# Substitutions in a nanobody against the B5 domain of a phenylalanine–tRNA ligase

The target is the B5 domain of the *Schizosaccharomyces pombe* phenylalanine–tRNA ligase beta subunit: LNPTCFKADIDYLNEACGLSLPEDEICHLLTRMMLTAKPNPNDSKTLLVYVPPLRADILHQCDIMEDLGIAYGYDNLKH

The starting binder is a 119-residue nanobody: QVQLVESGGGLVQAGGSLRLSCAASGSTVSTALNGWYRQAPGKQRELVATINRRGRLYYADSVKGRFTISRDNAKNTVYLQMNSLKPEDTAVYYCRHRRRIGFGYESYWGQGTQVTVSS

Structure prediction before any mutation:
Amino acid sequence: LNPTCFKADIDYLNEACGLSLPEDEICHLLTRMMLTAKPNPNDSKTLLVYVPPLRADILHQCDIMEDLGIAYGYDNLKH
Amino acid sequence: QVQLVESGGGLVQAGGSLRLSCAASGSTVSTALNGWYRQAPGKQRELVATINRRGRLYYADSVKGRFTISRDNAKNTVYLQMNSLKPEDTAVYYCRHRRRIGFGYESYWGQGTQVTVSS
């Protein structure tokens, strides 16, 4: 089975989570949730997020936003 | 046990309004991602609107300006106010509750409520 690719809007991810993270930090945090995220070479405002078949709960970028919030909260226990 | 019960669907003429309700039990709506999805016959289920834990809203382009998602934390209920309804809005509407369980997520779906918009 091939991973499904979603576009995720960087401003949406930040605004909905209440964050202001740079693109590279967002990609890092999402990758820790098994969501391989890369800059979109064709659109600097979005990320390409590759979702493995195991993550059947990811249906839309709103699910990706929730994962970002969790990854950020986990990293930010001391910050 | 998490249960979601939709209500408020029905038959309405184009230009009319309906308000859908999704009453949740066994889980708290304010701590999860809640949303409405719809499925017309022969089509894939599509996202309509979401409200996240912080109260941030998202709408599909096809419903922006006409639909409003909200929640009442005291009643543990999520609403979809649908105004200026069009025949294209005809579908079964499902509420979805997505919450964290350990290191993963669980999604729960309501039974669906039919919305039919006649021209």

The site centers on an acidic helix of the target carrying D63, E66 and D67. A loop with the target's D57, L59 and H60 lies beside it, as does another helix with Y12, E15 and A16. The nanobody's CDR3 faces the acidic residues, CDR2 reaches the Y12 helix, and the framework rests against the loop. Numbering is sequential along each chain and follows no antibody scheme.

Nothing here is measured experimentally: all structures and binding effects are computational predictions. Each mutant is made from the running best and compared with it.

## R53→W

Against the starting design, R53→W is predicted to make a poorer binder. The CDR2 arginine forms a salt bridge with the target's E66, and with tryptophan there the model finds no reliable binding arrangement. The lost charge or the bulky ring could be responsible. R53 stays.

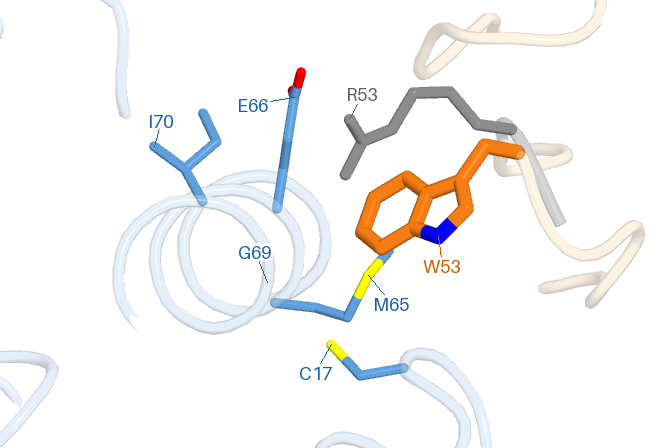
R53→W near the target's M65, E66 and I70, with the old side chain gray, the new one orange and target residues blue. In every panel, a dashed line is a polar contact in that particular model; a bond that most other predictions lack is treated as absent in the text.

## Y105→G

In the Y105→G mutant, the predicted interaction with the target is stronger. The CDR3 tyrosine lies against the target's D57 and I70 and hydrogen bonds to D67. Glycine trades those contacts for a backbone hydrogen bond to D57.

Nearby, the binder's R98 gains a hydrogen bond to the target's D63 backbone and contact with E66, while the binder's R100 bonds to the target's Y74. Removing the ring may let CDR3 settle more comfortably. This mutant becomes the running best.

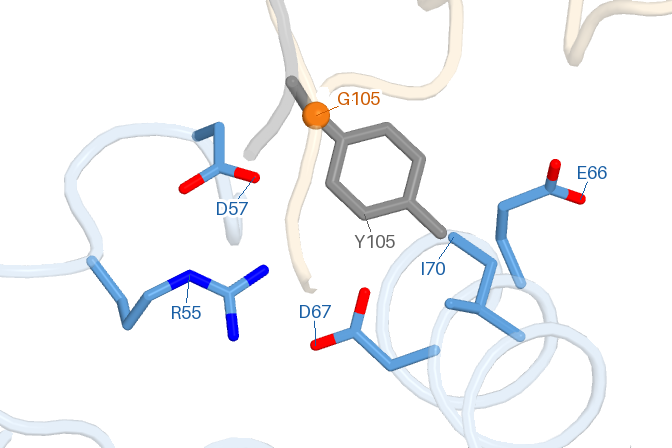
Y105→G with the target's D57, D67 and I70.

## R98→L

The computed outcome of R98→L is a large loss of binding. This CDR3 arginine forms salt bridges with the target's D57, D63 and D67, although it also sits near the target's positive R55. With leucine, no dependable pose emerges. An acidic cluster probably needs a positive partner, and a hydrocarbon side chain offers it neither charge nor hydrogen bonds. R98 is retained.

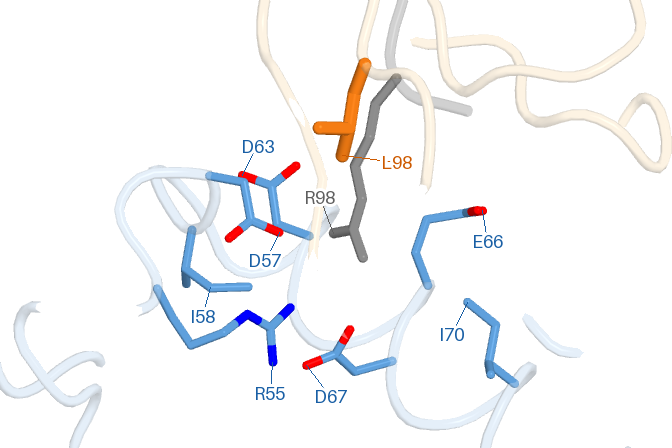
R98→L with the target's R55, D57, D63 and D67.

## N52→D + R96→K

The prediction for N52→D + R96→K is a steep drop in binding. In CDR2, N52 hydrogen bonds to the target's A16 backbone and touches M65. In CDR3, R96 bonds to the target's D57 backbone, lies along L59 and pairs with D63.

The model cannot place this mutant with confidence. Aspartate lacks asparagine's hydrogen bond donor, and lysine keeps the charge but not arginine's broad bonding head. Either could matter, and neither is kept.

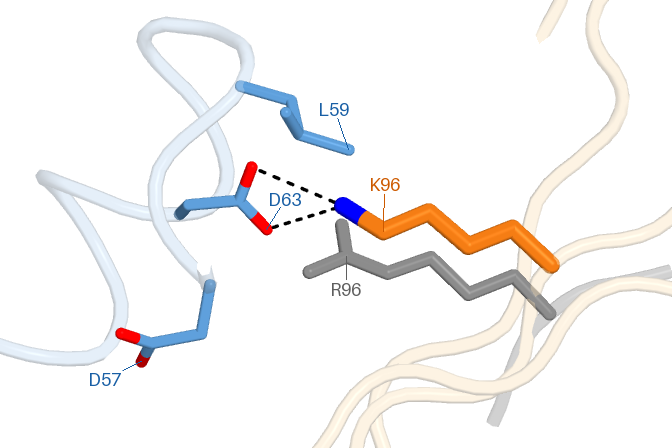
R96→K with the target's D57, L59 and D63.

## L33→M + R54→E

The model suggests that L33→M + R54→E greatly loosens binding. L33, in CDR1, nestles against the target's C62, D63 and E66, while R54, in CDR2, touches the target's C17. The mutant's pose is too uncertain to read new contacts from. Glutamate brings negative charge toward an acidic surface and methionine changes the shape of a central contact, but their effects cannot be separated. Both are dropped.

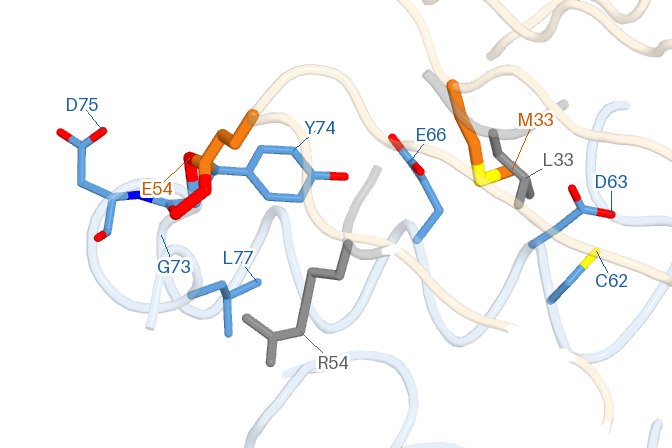
L33→M + R54→E, with target residues including C62, D63 and E66.

## R96→M + G102→A

Against the running best, R96→M + G102→A is predicted to give a much poorer binder. Methionine cannot reproduce the arginine's bonds to the target's D63 and D57 backbone. Alanine adds a methyl group where CDR3 only grazes the target's I70 and Y74. No trustworthy complex results, and this pair alone cannot show which substitution is responsible. Neither is carried forward.

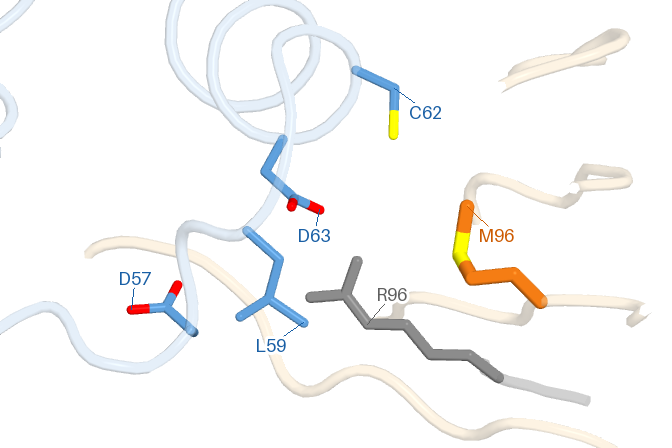
R96→M with the target's D57, L59, C62 and D63.

## R96→M

With R96→M alone, the predicted interaction is again much weaker, and the pose again uncertain. This substitution is thus enough for a large loss, leaving the effect of G102→A unknown. Methionine could in principle still lie along the target's L59, so the arginine's polar bonds to D63 and D57 are the likelier thing missing. R96 stays.

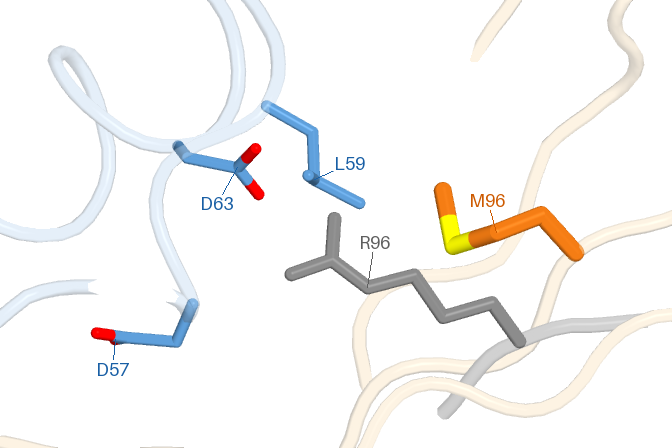
R96→M as a single substitution, with the target's D57, L59 and D63.

## R56→Y + Y58→L

The computed outcome of R56→Y + Y58→L is a large gain in binding. In CDR2, R56 pairs with the target's E15 and touches A16. Tyrosine spreads across the target's Y12, E15 and A16 and hydrogen bonds to E15. At binder position 58, leucine keeps the contact with Y12 but gives up those with the target's H60 and Q61. The binder's R100 also loses hold of the target's Y74.

The new pair may fit the Y12 helix better, though neither substitution can take the credit alone. This mutant becomes the running best.

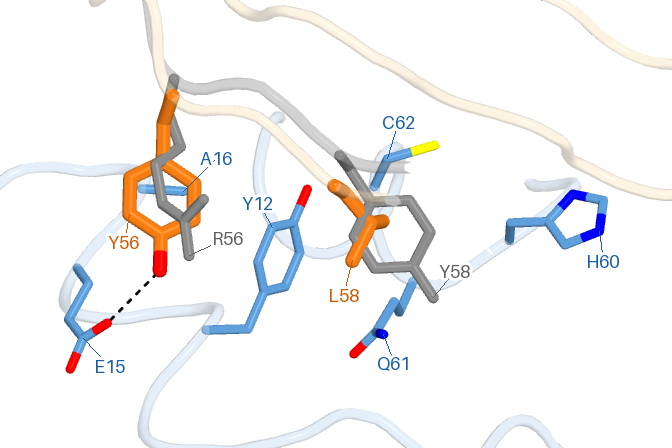
R56→Y + Y58→L with the target's Y12, E15, A16, H60 and Q61.

## L33→K

The prediction for L33→K is a sharp loss of binding. Lysine keeps leucine's contacts with the target's C62 and E66, and adds a hydrogen bond to the C62 backbone and a salt bridge with D63. Those contacts do not explain the result. Possibly, burying a charge close to the binder's R96 and R98 costs more than the new bonds repay. L33 is retained.

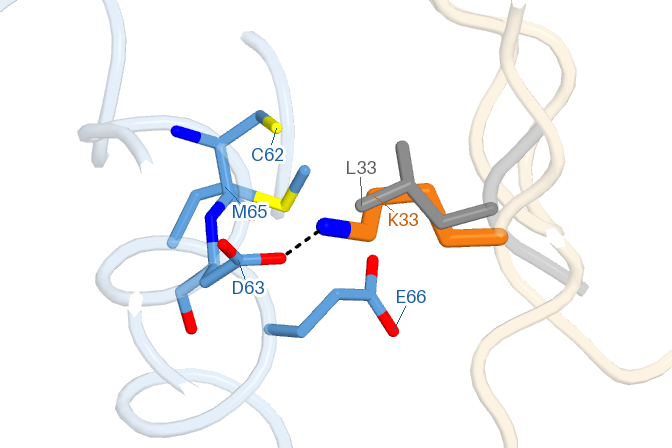
L33→K with the target's C62, D63 and E66.

## F103→Y

The modeled complex suggests that F103→Y leaves binding about the same. Either CDR3 ring rests against the target's M33 and Y74. The tyrosine mutant adds a backbone hydrogen bond to Y74, and the binder's R100 gains contact with the target's E66. The extra hydroxyl seems tolerated without being useful, so F103 stays.

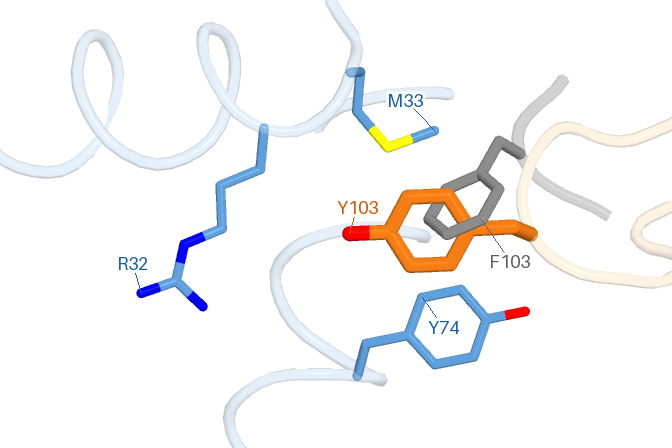
F103→Y with the target's R32, M33 and Y74.

## L58→V

Against the running best, L58→V is predicted to make a poorer binder. Both CDR2 side chains touch the target's Y12, so the contacts alone do not account for the difference. Valine is shorter and branches nearer the backbone, and it may cover the ring less well. Leucine is kept.

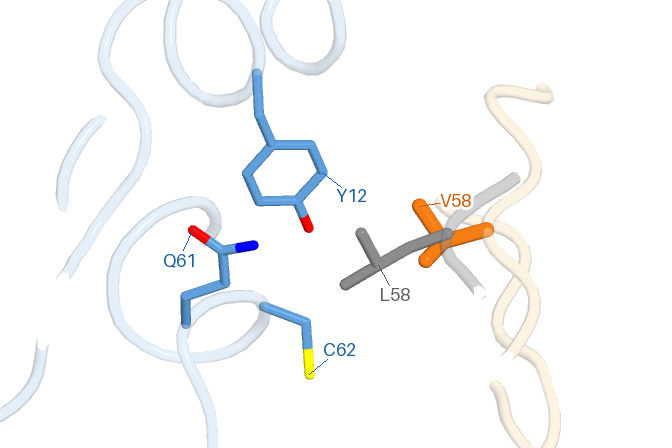
L58→V with the target's Y12, Q61 and C62.

## N52→V

In the N52→V mutant, the predicted interaction is greatly weakened. Valine still touches the target's M65 but cannot make asparagine's hydrogen bond to the A16 backbone. That bond probably helps anchor CDR2. The idea also fits the earlier mutant containing N52→D, although that one carries a second substitution. N52 stays.

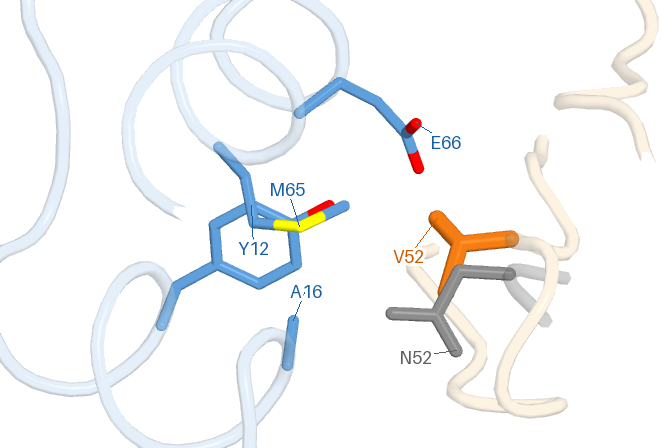
N52→V with the target's A16 and M65.

## Y56→V

The computed outcome of Y56→V is no real change in binding. Valine still meets the target's Y12, E15 and A16, without the hydrogen bond to E15. Elsewhere, the binder's L58 gains contact with the target's Q61, its R54 loses a bond to the A16 backbone, and its F103 leaves the target's M33. Tyrosine's ring and hydroxyl appear dispensable, but with no gain from valine, Y56 remains.

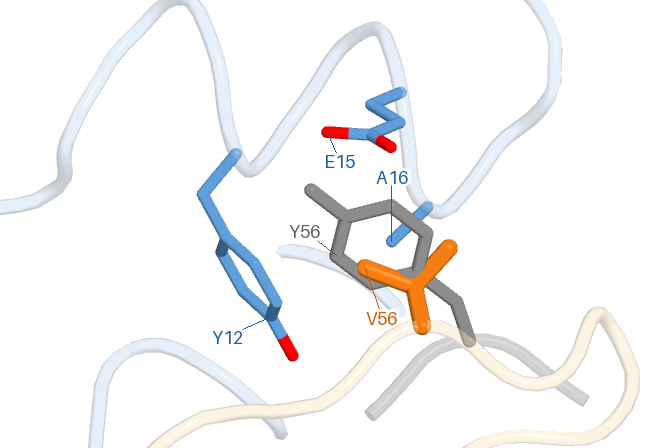
Y56→V with the target's Y12, E15 and A16.

## G105→S

The prediction for G105→S is a gain in binding. Glycine's backbone hydrogen bond to the target's D57 disappears, and serine only brushes D57 and I70. The framework's Y37 now meets the target's L59, while the binder's R53 and R98 lose their salt bridges to the target's E66 and D57, respectively.

These contacts do not clearly explain the gain. Serine may steady CDR3 while staying small enough to leave it room. This mutant becomes the running best.

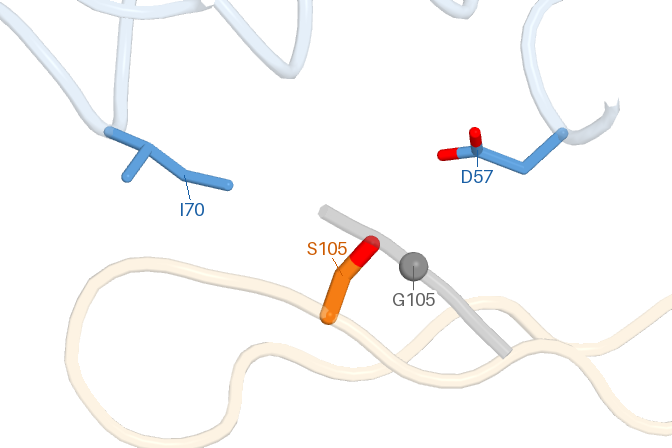
G105→S with the target's D57 and I70.

## R96→F + R100→T

The model suggests that R96→F + R100→T loosens binding. Phenylalanine gives up the arginine's hold on the target's D57, L59 and D63, and only skims D63. Threonine keeps contact with the target's I70 but loses G69 and the salt bridge to E66, which the binder's R53 picks up.

Removing positive charges from an acidic site plausibly hurts, though the blame cannot be divided. The contacts do not explain why the loss is milder than with R96→M. Both arginines stay.

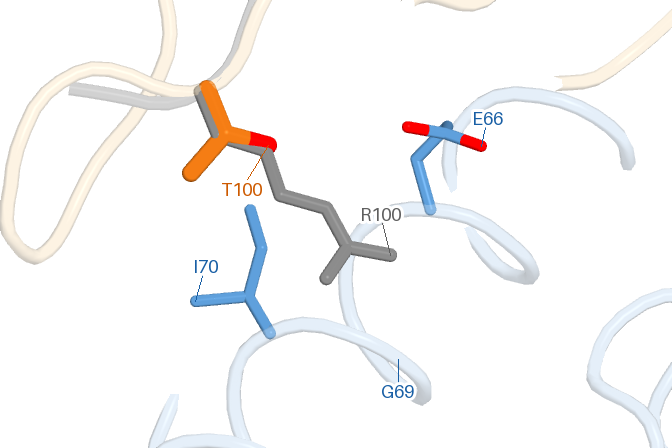
R100→T with the target's E66, G69 and I70.

## Y56→N

Against the running best, Y56→N is predicted to leave binding essentially unchanged. Asparagine touches only the target's A16, giving up Y12 and E15. With valine also tolerated, the earlier gain from R56→Y + Y58→L probably owes little to tyrosine's particular contacts. It may come from the leucine, from removing the arginine, or from both. Y56 is kept.

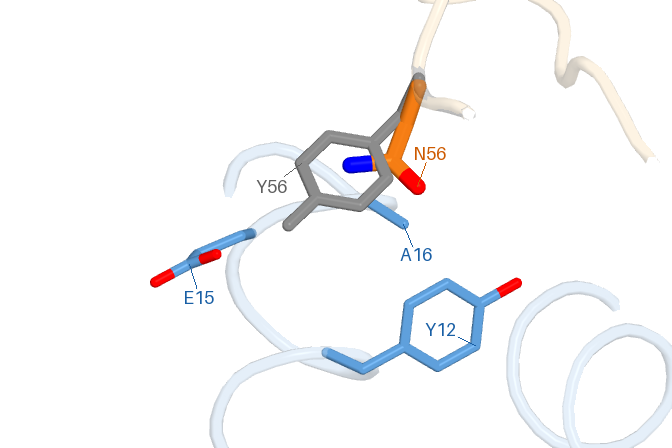
Y56→N with the target's Y12, E15 and A16.

## The final design

The best design overall carries R56→Y + Y58→L + Y105→S, the last reached by way of glycine. It is predicted to bind far better than the start, with a confidently modeled interface.

Its sequence is: QVQLVESGGGLVQAGGSLRLSCAASGSTVSTALNGWYRQAPGKQRELVATINRRGYLLYADSVKGRFTISRDNAKNTVYLQMNSLKPEDTAVYYCRHRRRIGFGSESYWGQGTQVTVSS

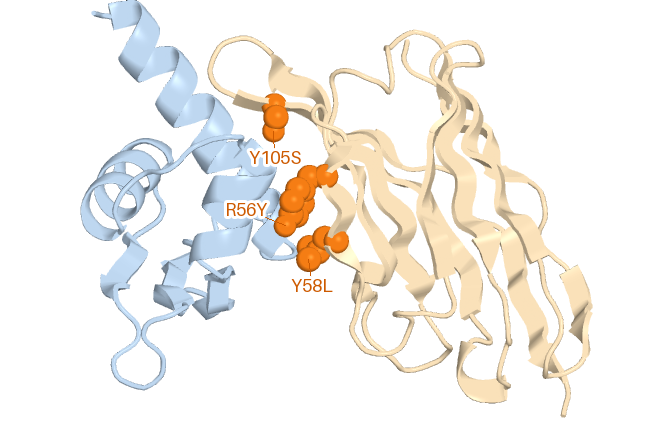
The whole final complex, with the target pale blue, the binder pale orange and the side chains that differ from the start as orange spheres.

## What this target wants from a binder

The predictions favor arginines at binder positions 96 and 98, where they engage the target's D63, D67 and D57 backbone. Around that charged core, they favor leucine at 33 against the target's C62 and E66, asparagine at 52 to bond to the A16 backbone, and leucine over valine at 58 against Y12. Position 105 does best with a small residue, serine ahead of glycine and both ahead of tyrosine.

Binder position 56 accepts tyrosine, valine or asparagine, and 103 accepts phenylalanine or tyrosine. The framework's Y37, L47 and W109 rest against the target's L59 and H60, but their importance is untested.

The models argue against hydrophobic replacements at binder positions 52, 96 and 98, tryptophan at 53, and lysine at 33. Even on this acidic surface, an extra salt bridge does not guarantee better predicted binding: positive charge seems to help only where it fits.